# Reading a nanobody interface on a CheW-like protein

The target is a CheW-like domain-containing protein from Polyangium, and the sequence used may be just one domain of it. The binding site is a face of β-strands with neighbouring loops and helical segments.

Target sequence: MSVRSQERDKPGDGAPLPESAIAAVRHVAELRHAFDASFAAPPRHAEQSGELVLAIRAGGQGYAIRLSDIDGVHECRRVVPLPGSPPGLLGITGIRGRLFAVHALGSLLGLPMWTETPRWLLIAGGDEPVALGVASIEACLEVNPADLLPALSTKDGAGHIREIVTLAGQTRGVLVLESLVALAKQRAGERREEAP

Starting nanobody (VHH): EVQLVESGGGLVQAGGSLRLSCVASGITLEDRNMAWYRQPPGNERDWVATILEDLTIYADSVKGRFTVSRDNAKNTLYLQMNSLEPEDTATYYCWDIRNKIWGQGTLVTVSS

Backbone model:
Amino acid sequence: MSVRSQERDKPGDGAPLPESAIAAVRHVAELRHAFDASFAAPPRHAEQSGELVLAIRAGGQGYAIRLSDIDGVHECRRVVPLPGSPPGLLGITGIRGRLFAVHALGSLLGLPMWTETPRWLLIAGGDEPVALGVASIEACLEVNPADLLPALSTKDGAGHIREIVTLAGQTRGVLVLESLVALAKQRAGERREEAP
Amino acid sequence: EVQLVESGGGLVQAGGSLRLSCVASGITLEDRNMAWYRQPPGNERDWVATILEDLTIYADSVKGRFTVSRDNAKNTLYLQMNSLEPEDTATYYCWDIRNKIWGQGTLVTVSS
């Protein structure tokens, strides 16, 4: 049974529409709604987006860091040294009204050339964040998750690298920021407990 | 719940300009690392720019032509696109890096 146009073939007032006409009107509305919804739908391939990584240098060495592990990136402006701090704890800095302990990333990684002045601070650690000082930020790159390969040794990067990635022809360790933050906090705690 | 809504897309001639907006709800953009992506018709999504508090980093293909900014009072991220080329034709998305949440996208078509 075909459905006639509502403008031309509407039944008079008080007469019910045939069941097939009601179904057809409902079907057209459903198609229009489905069509409109398809333009508003989120992308089907959200899980296929690559991993954003930050290529950085610390202690003369290149590394990669997942951007999802970083709370923020700030220029390193002014660090107030703390008397008696362990090597690699550079001091404290204020950022937007909060104080952060500043740790040289190269020191946490056990690198001999960690004493360079950091130009950037990477904020990490969630509820109790610290600032990790790095010499430079070279690039932000999207990498295929399949190109994040297991590191050859669990001792790479003093145990803070579990993956490697090749960026612009150079192989870089992917830093485990959670473990570096834990080490930074441990070193800061040892300073307080050892004070006479 | 975090939601991102892009707008400002449309048809523009090559050499023209367009400003996209990404309005956030459920988060405060001031403290967020965000990115812009685009998906050309029939192709995979491409990274466009990353916004980290004091630092913005652009893909080489848009460097010098695109600028990211934000308006904290309106909780809105912007992508100013100048000197548009037909190759910039794509659906543009903003992306919350930590929560891994996409917006719905806004279509930009650049005609020759």

Residues are numbered sequentially along each chain, not by an antibody scheme. All structures and binding changes here are a computational model's predictions, not experimental observations. Each variant carries mutations in the binder and is compared with its parent, the best design so far, called the incumbent.

## The loops around target L67 and V73

What happens if we combine D to G at position 31, N to I at position 33, I to V at position 97 and R to K at position 98?

Result: The variant is predicted to bind better and becomes the incumbent. Binder position 33 trades a hydrogen bond to the target's I70 backbone for packing against L67, I70 and G72. Binder K98 keeps the salt bridge to target D71, while its hydrogen bond moves from the I70 backbone to that of S68. The smaller binder V97 keeps target L67 but releases L52 and S68, and position 31 stays peripheral. No single mutation can take the credit.

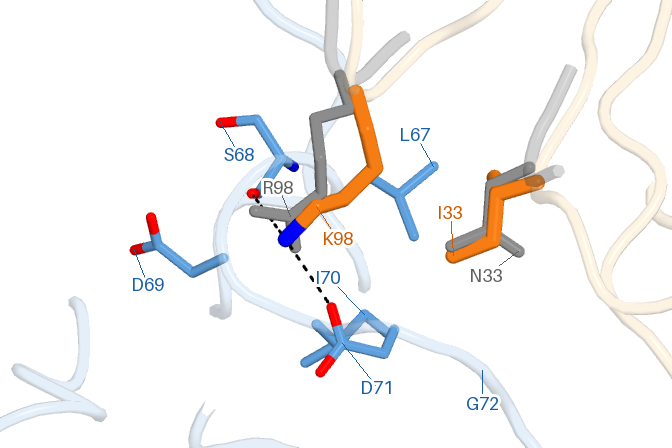
R to K at position 98 and N to I at position 33, with old side chains gray, new ones orange, and target residues including L67, I70 and D71 blue. Throughout, dashed lines are the polar contacts of just the one model drawn; the text goes by what most predictions agree on, which may be fewer bonds.

How does T to L at position 50, in CDR2, fare?

Result: It is predicted to bind worse. Both side chains rest on target L67 and C140, but the pose shifts and binder I57 loses target A139. Leucine's extra bulk may displace the binder without finding a new partner.

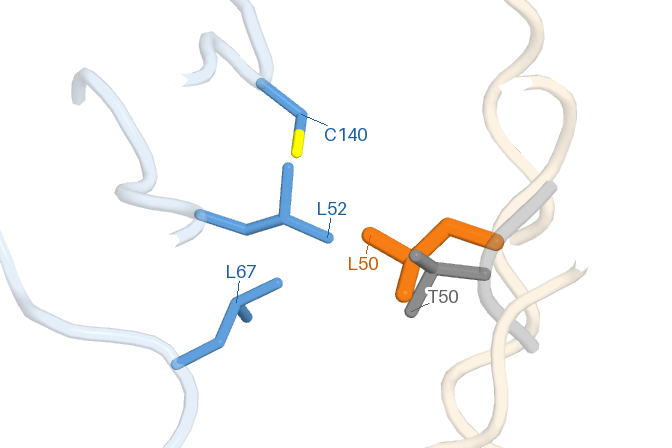
T to L at position 50, beside target L52, L67 and C140.

What about L to P at position 52?

Result: With proline, the design is predicted to bind far worse. Binder L52 lies against target L54 and V73, whereas proline reaches only V73. Proline probably covers this hydrophobic patch less well, and its constrained backbone may distort CDR2.

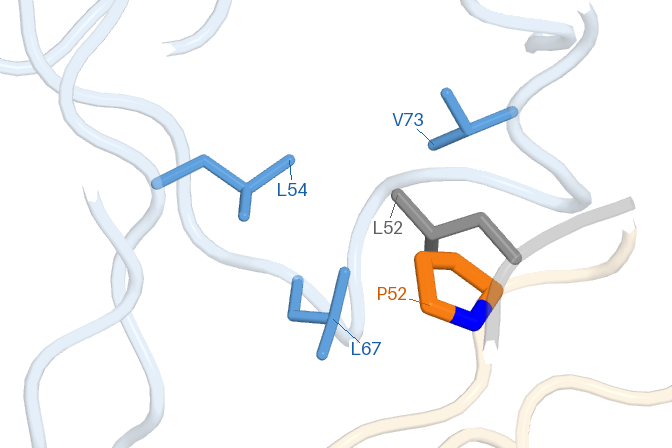
L to P at position 52, with target L54, L67 and V73.

What does I to R at position 33 do?

Result: This variant is predicted to bind worse. Arginine hydrogen-bonds to the target backbone at L67 and I70, but gives up isoleucine's packing on I70 and G72. As the pose moves, binder E53 loses its salt bridge to target R96, and binder Y37 leaves target L52. The new bonds apparently do not repay these losses.

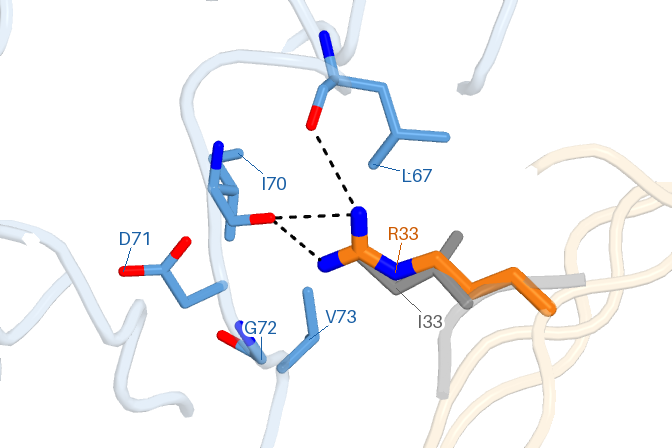
I to R at position 33, near target L67, I70 and G72.

## The strand face, from target L52 to W120

Suppose we make A to I at position 35. What follows?

Result: The design is predicted to bind far worse. Alanine only grazes target L52, and isoleucine packs against it, but binder Y37 and W47 both lose that same residue. The larger side chain seems to wedge these framework aromatics away.

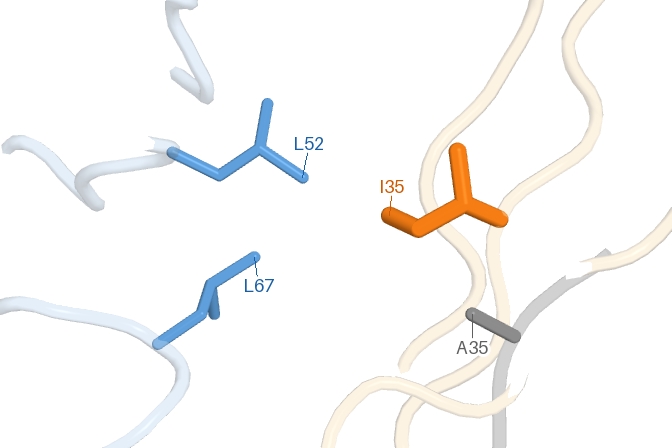
A to I at position 35, facing target L52 and L67.

What comes of I to L at position 33, L to N at position 52, D to W at position 54 and L to V at position 55?

Result: Together they give a variant predicted to bind far worse. It cannot be placed reliably, so its contacts are unknown. In the incumbent, binder L52 and L55 cover hydrophobic patches, and binder D54 pairs backbone to backbone with target V73. Disturbing any of these could contribute.

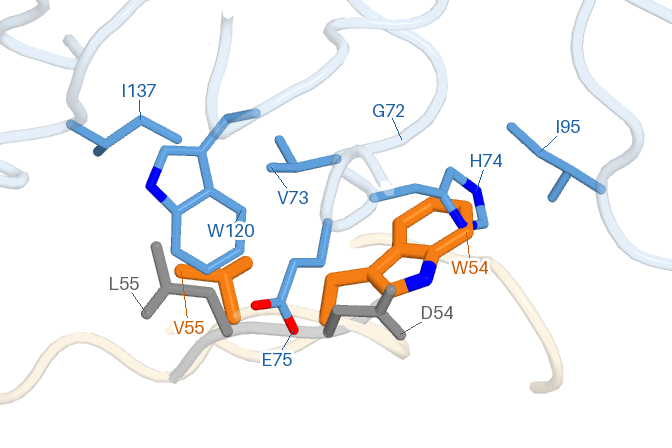
D to W at position 54 and L to V at position 55, overlaid on the earlier pose near target V73, H74, W120 and I137.

And G to L at position 31, E to D at position 53, L to E at position 55 and W to F at position 95?

Result: This combination is also predicted to bind far worse. Binder L31 gains packing on target R96, and binder F95 on target L52. However, the shorter binder D53 loses the salt bridge to target R96. Binder E55 abandons target W120 and I137 and sits near target E75, where like charges would repel. These CDR2 changes are plausible causes, though neither is isolated.

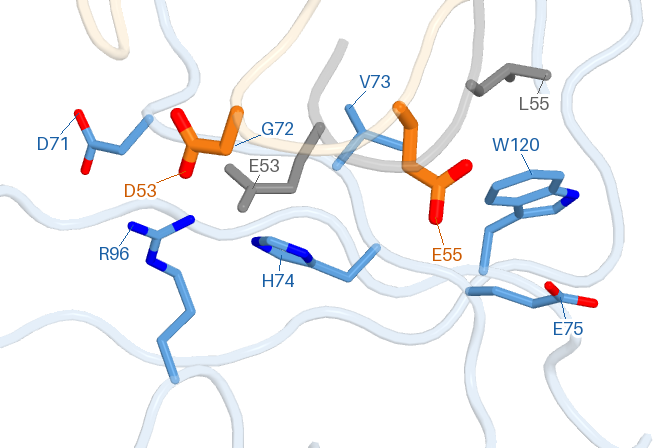
E to D at position 53 and L to E at position 55, with target H74, E75, R96 and W120.

What does I to N at position 33, the starting residue, do alone?

Result: The reverted design is predicted to bind worse. Asparagine merely brushes target L67, I70 and G72, where isoleucine packs, and binder K98 loses its hydrogen bond to the target's S68 backbone. With these neighbours, a nonpolar side chain appears to suit position 33 better.

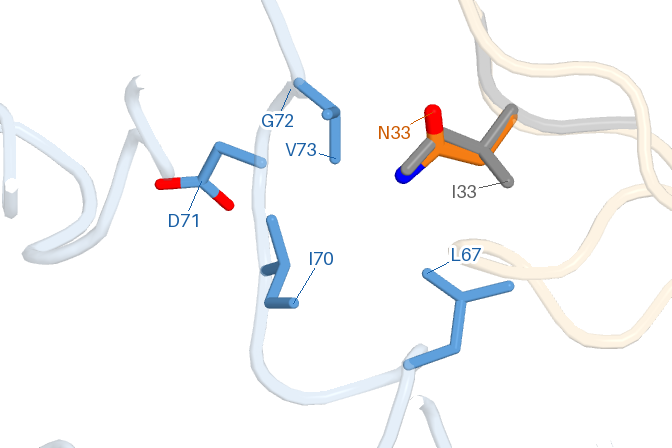
I to N at position 33, with the old binder overlaid on the new pose beside target L67, I70 and G72.

What should we expect from L to V at position 55, W to N at position 95 and K to S at position 100?

Result: The variant is predicted to bind far worse. Binder V55 still meets target W120 but falls short of I137, and position 100 loses a backbone hydrogen bond to target H45. Position 95 has no lasting target contact either way, so contacts cannot explain any part it plays.

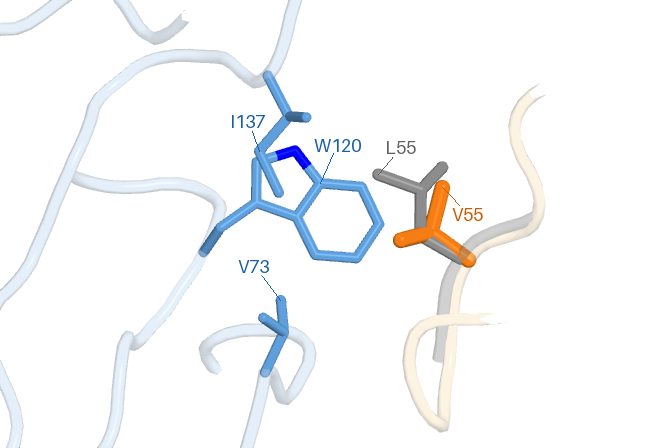
L to V at position 55, with the old binder overlaid on the new pose near target V73, W120 and I137.

How does I to F at position 57 compare?

Result: Phenylalanine yields a design predicted to bind better, our new incumbent. It keeps isoleucine's contacts with target A139 and C140 and extends to I137. The broad ring probably covers more of this nonpolar strand surface.

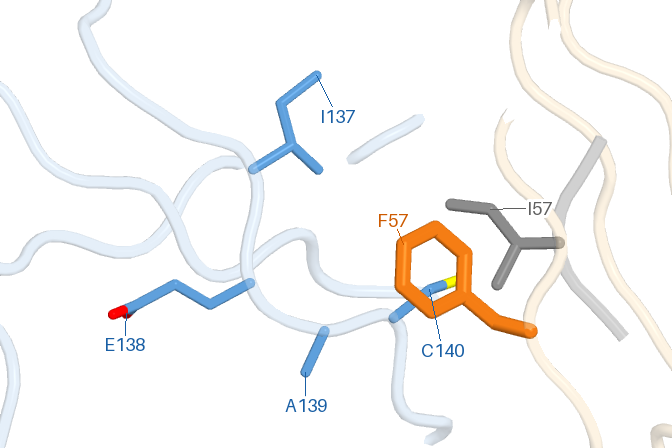
I to F at position 57, against target I137, A139 and C140.

## The central patch and the rim at target D71 and R96

What happens with T to S at position 28, E to I at position 30, I to L at position 33 and L to I at position 52?

Result: It is predicted to bind about as well, and the incumbent stays. Binder position 28 remains off the interface, 30 still rests on target R96, and 33 keeps its partners. Binder position 52 exchanges target L54 for L67 while holding V73. Largely preserved packing may explain the tolerance.

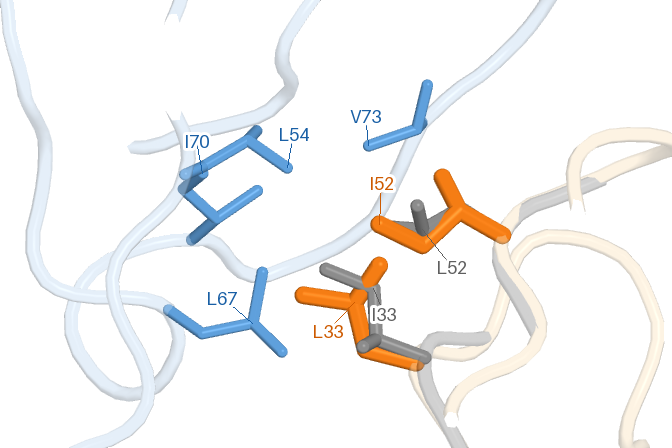
I to L at position 33 and L to I at position 52, with the old binder overlaid on the new pose by target L54, L67, I70 and V73.

What about V to W at position 97, in CDR3?

Result: The tryptophan variant is predicted to bind far worse. It keeps target L67 and S68 and adds target L52, but binder Y37 loses that leucine as the pose shifts. As at position 35, added bulk seems to compete with existing framework packing.

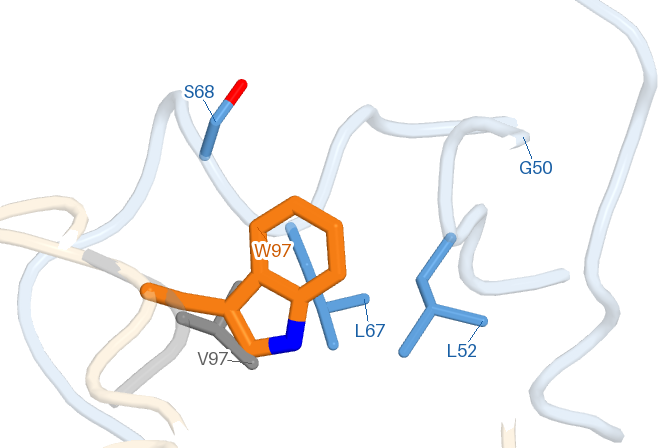
V to W at position 97, among target L52, L67 and S68.

Where do T to I at position 28, G to V at position 31, F to Y at position 57 and K to Y at position 98 leave us?

Result: Predicted binding is essentially unchanged, so none is carried forward. Binder V31 gains packing on target H74 and R96, binder I28 skims target R96, and binder Y57 loses target I137. Binder Y98 lies along target D69 to D71 without lysine's salt bridge, but binder R32 now pairs with that D71. Gains and losses may cancel.

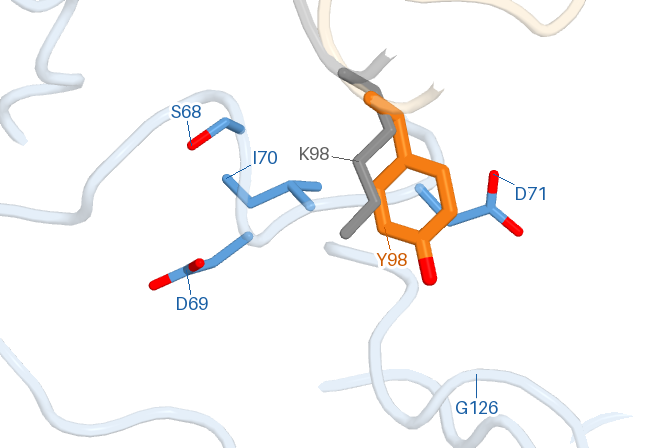
K to Y at position 98, alongside target D69, I70 and D71.

What if we restore starting residues with G to D at position 31, I to N at position 33 and K to R at position 98?

Result: This variant is predicted to bind better and becomes the incumbent. Binder D31 forms a salt bridge with target R96 that glycine cannot. Binder R98 keeps the bridge to target D71, packs against it and hydrogen-bonds to the target's S68 backbone. Binder N33 retains target L67 but loses I70 and V73. Since asparagine alone is unfavorable in an earlier incumbent, its companions may compensate, or its effect may depend on the pose.

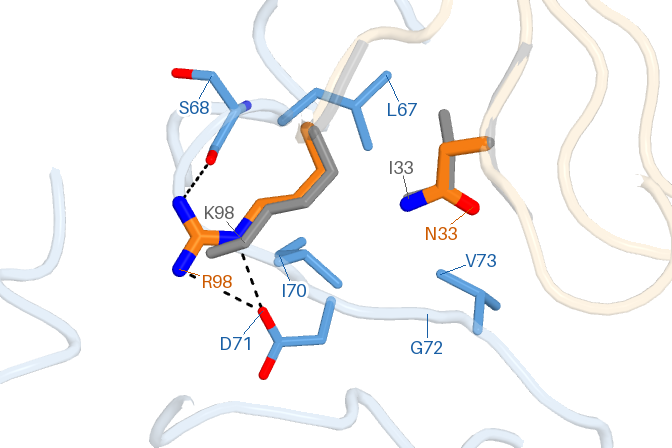
K to R at position 98 and I to N at position 33, with the old binder overlaid on the new pose near target L67, S68 and D71.

How do N to D at position 33, T to R at position 50 and F to L at position 57 fare?

Result: The design is predicted to bind far worse, and no dependable complex emerges. In the incumbent, binder N33 and T50 touch target L67 and C140 respectively, so charges there may be costly to bury. Leucine also removes the ring covering target I137. These remain inferences.

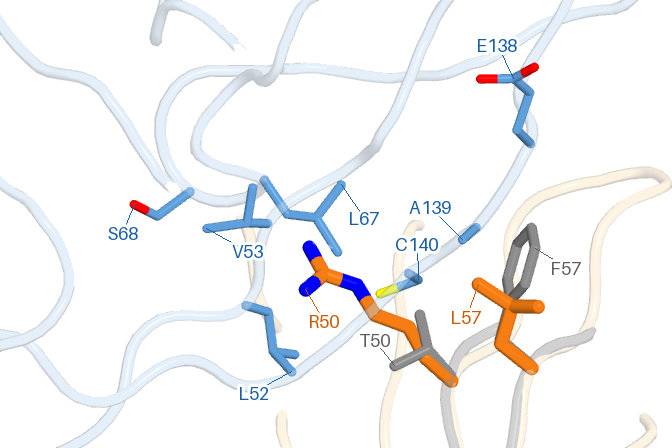
F to L at position 57 and T to R at position 50, overlaid on the earlier pose near target L67, A139 and C140.

## The whole interface

The best design overall is the incumbent with binder D31, N33 and R98 restored: EVQLVESGGGLVQAGGSLRLSCVASGITLEDRNMAWYRQPPGNERDWVATILEDLTFYADSVKGRFTVSRDNAKNTLYLQMNSLEPEDTATYYCWDVRNKIWGQGTLVTVSS

It differs from the start only by I to F at position 57 and I to V at position 97, yet is predicted to bind far better. Only the first of these is tested alone.

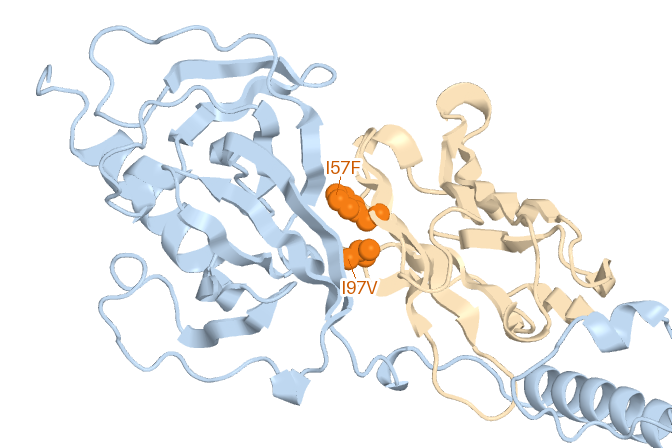
The final complex, with the target pale blue, the binder pale orange and side chains that differ from the start as orange spheres.

What does this target want? The predictions favor a closely fitted hydrophobic centre. Binder Y37 and W47 cover target L52, an aliphatic residue at binder position 52 meets target V73, and binder L55 spans target W120 and I137. Phenylalanine at position 57 covers target I137, A139 and C140.

At the rim, they favor acids at binder positions 30 and 31 facing target R96, and arginine at 98 facing target D71, although this evidence comes from combined mutations. Position 33 accepts isoleucine, leucine or asparagine, depending on its neighbours.

They also favor keeping binder A35, T50 and V97 small. The things to avoid are extra bulk at those positions, proline at 52, arginine at 33, and probably a shorter or acidic side chain at 55.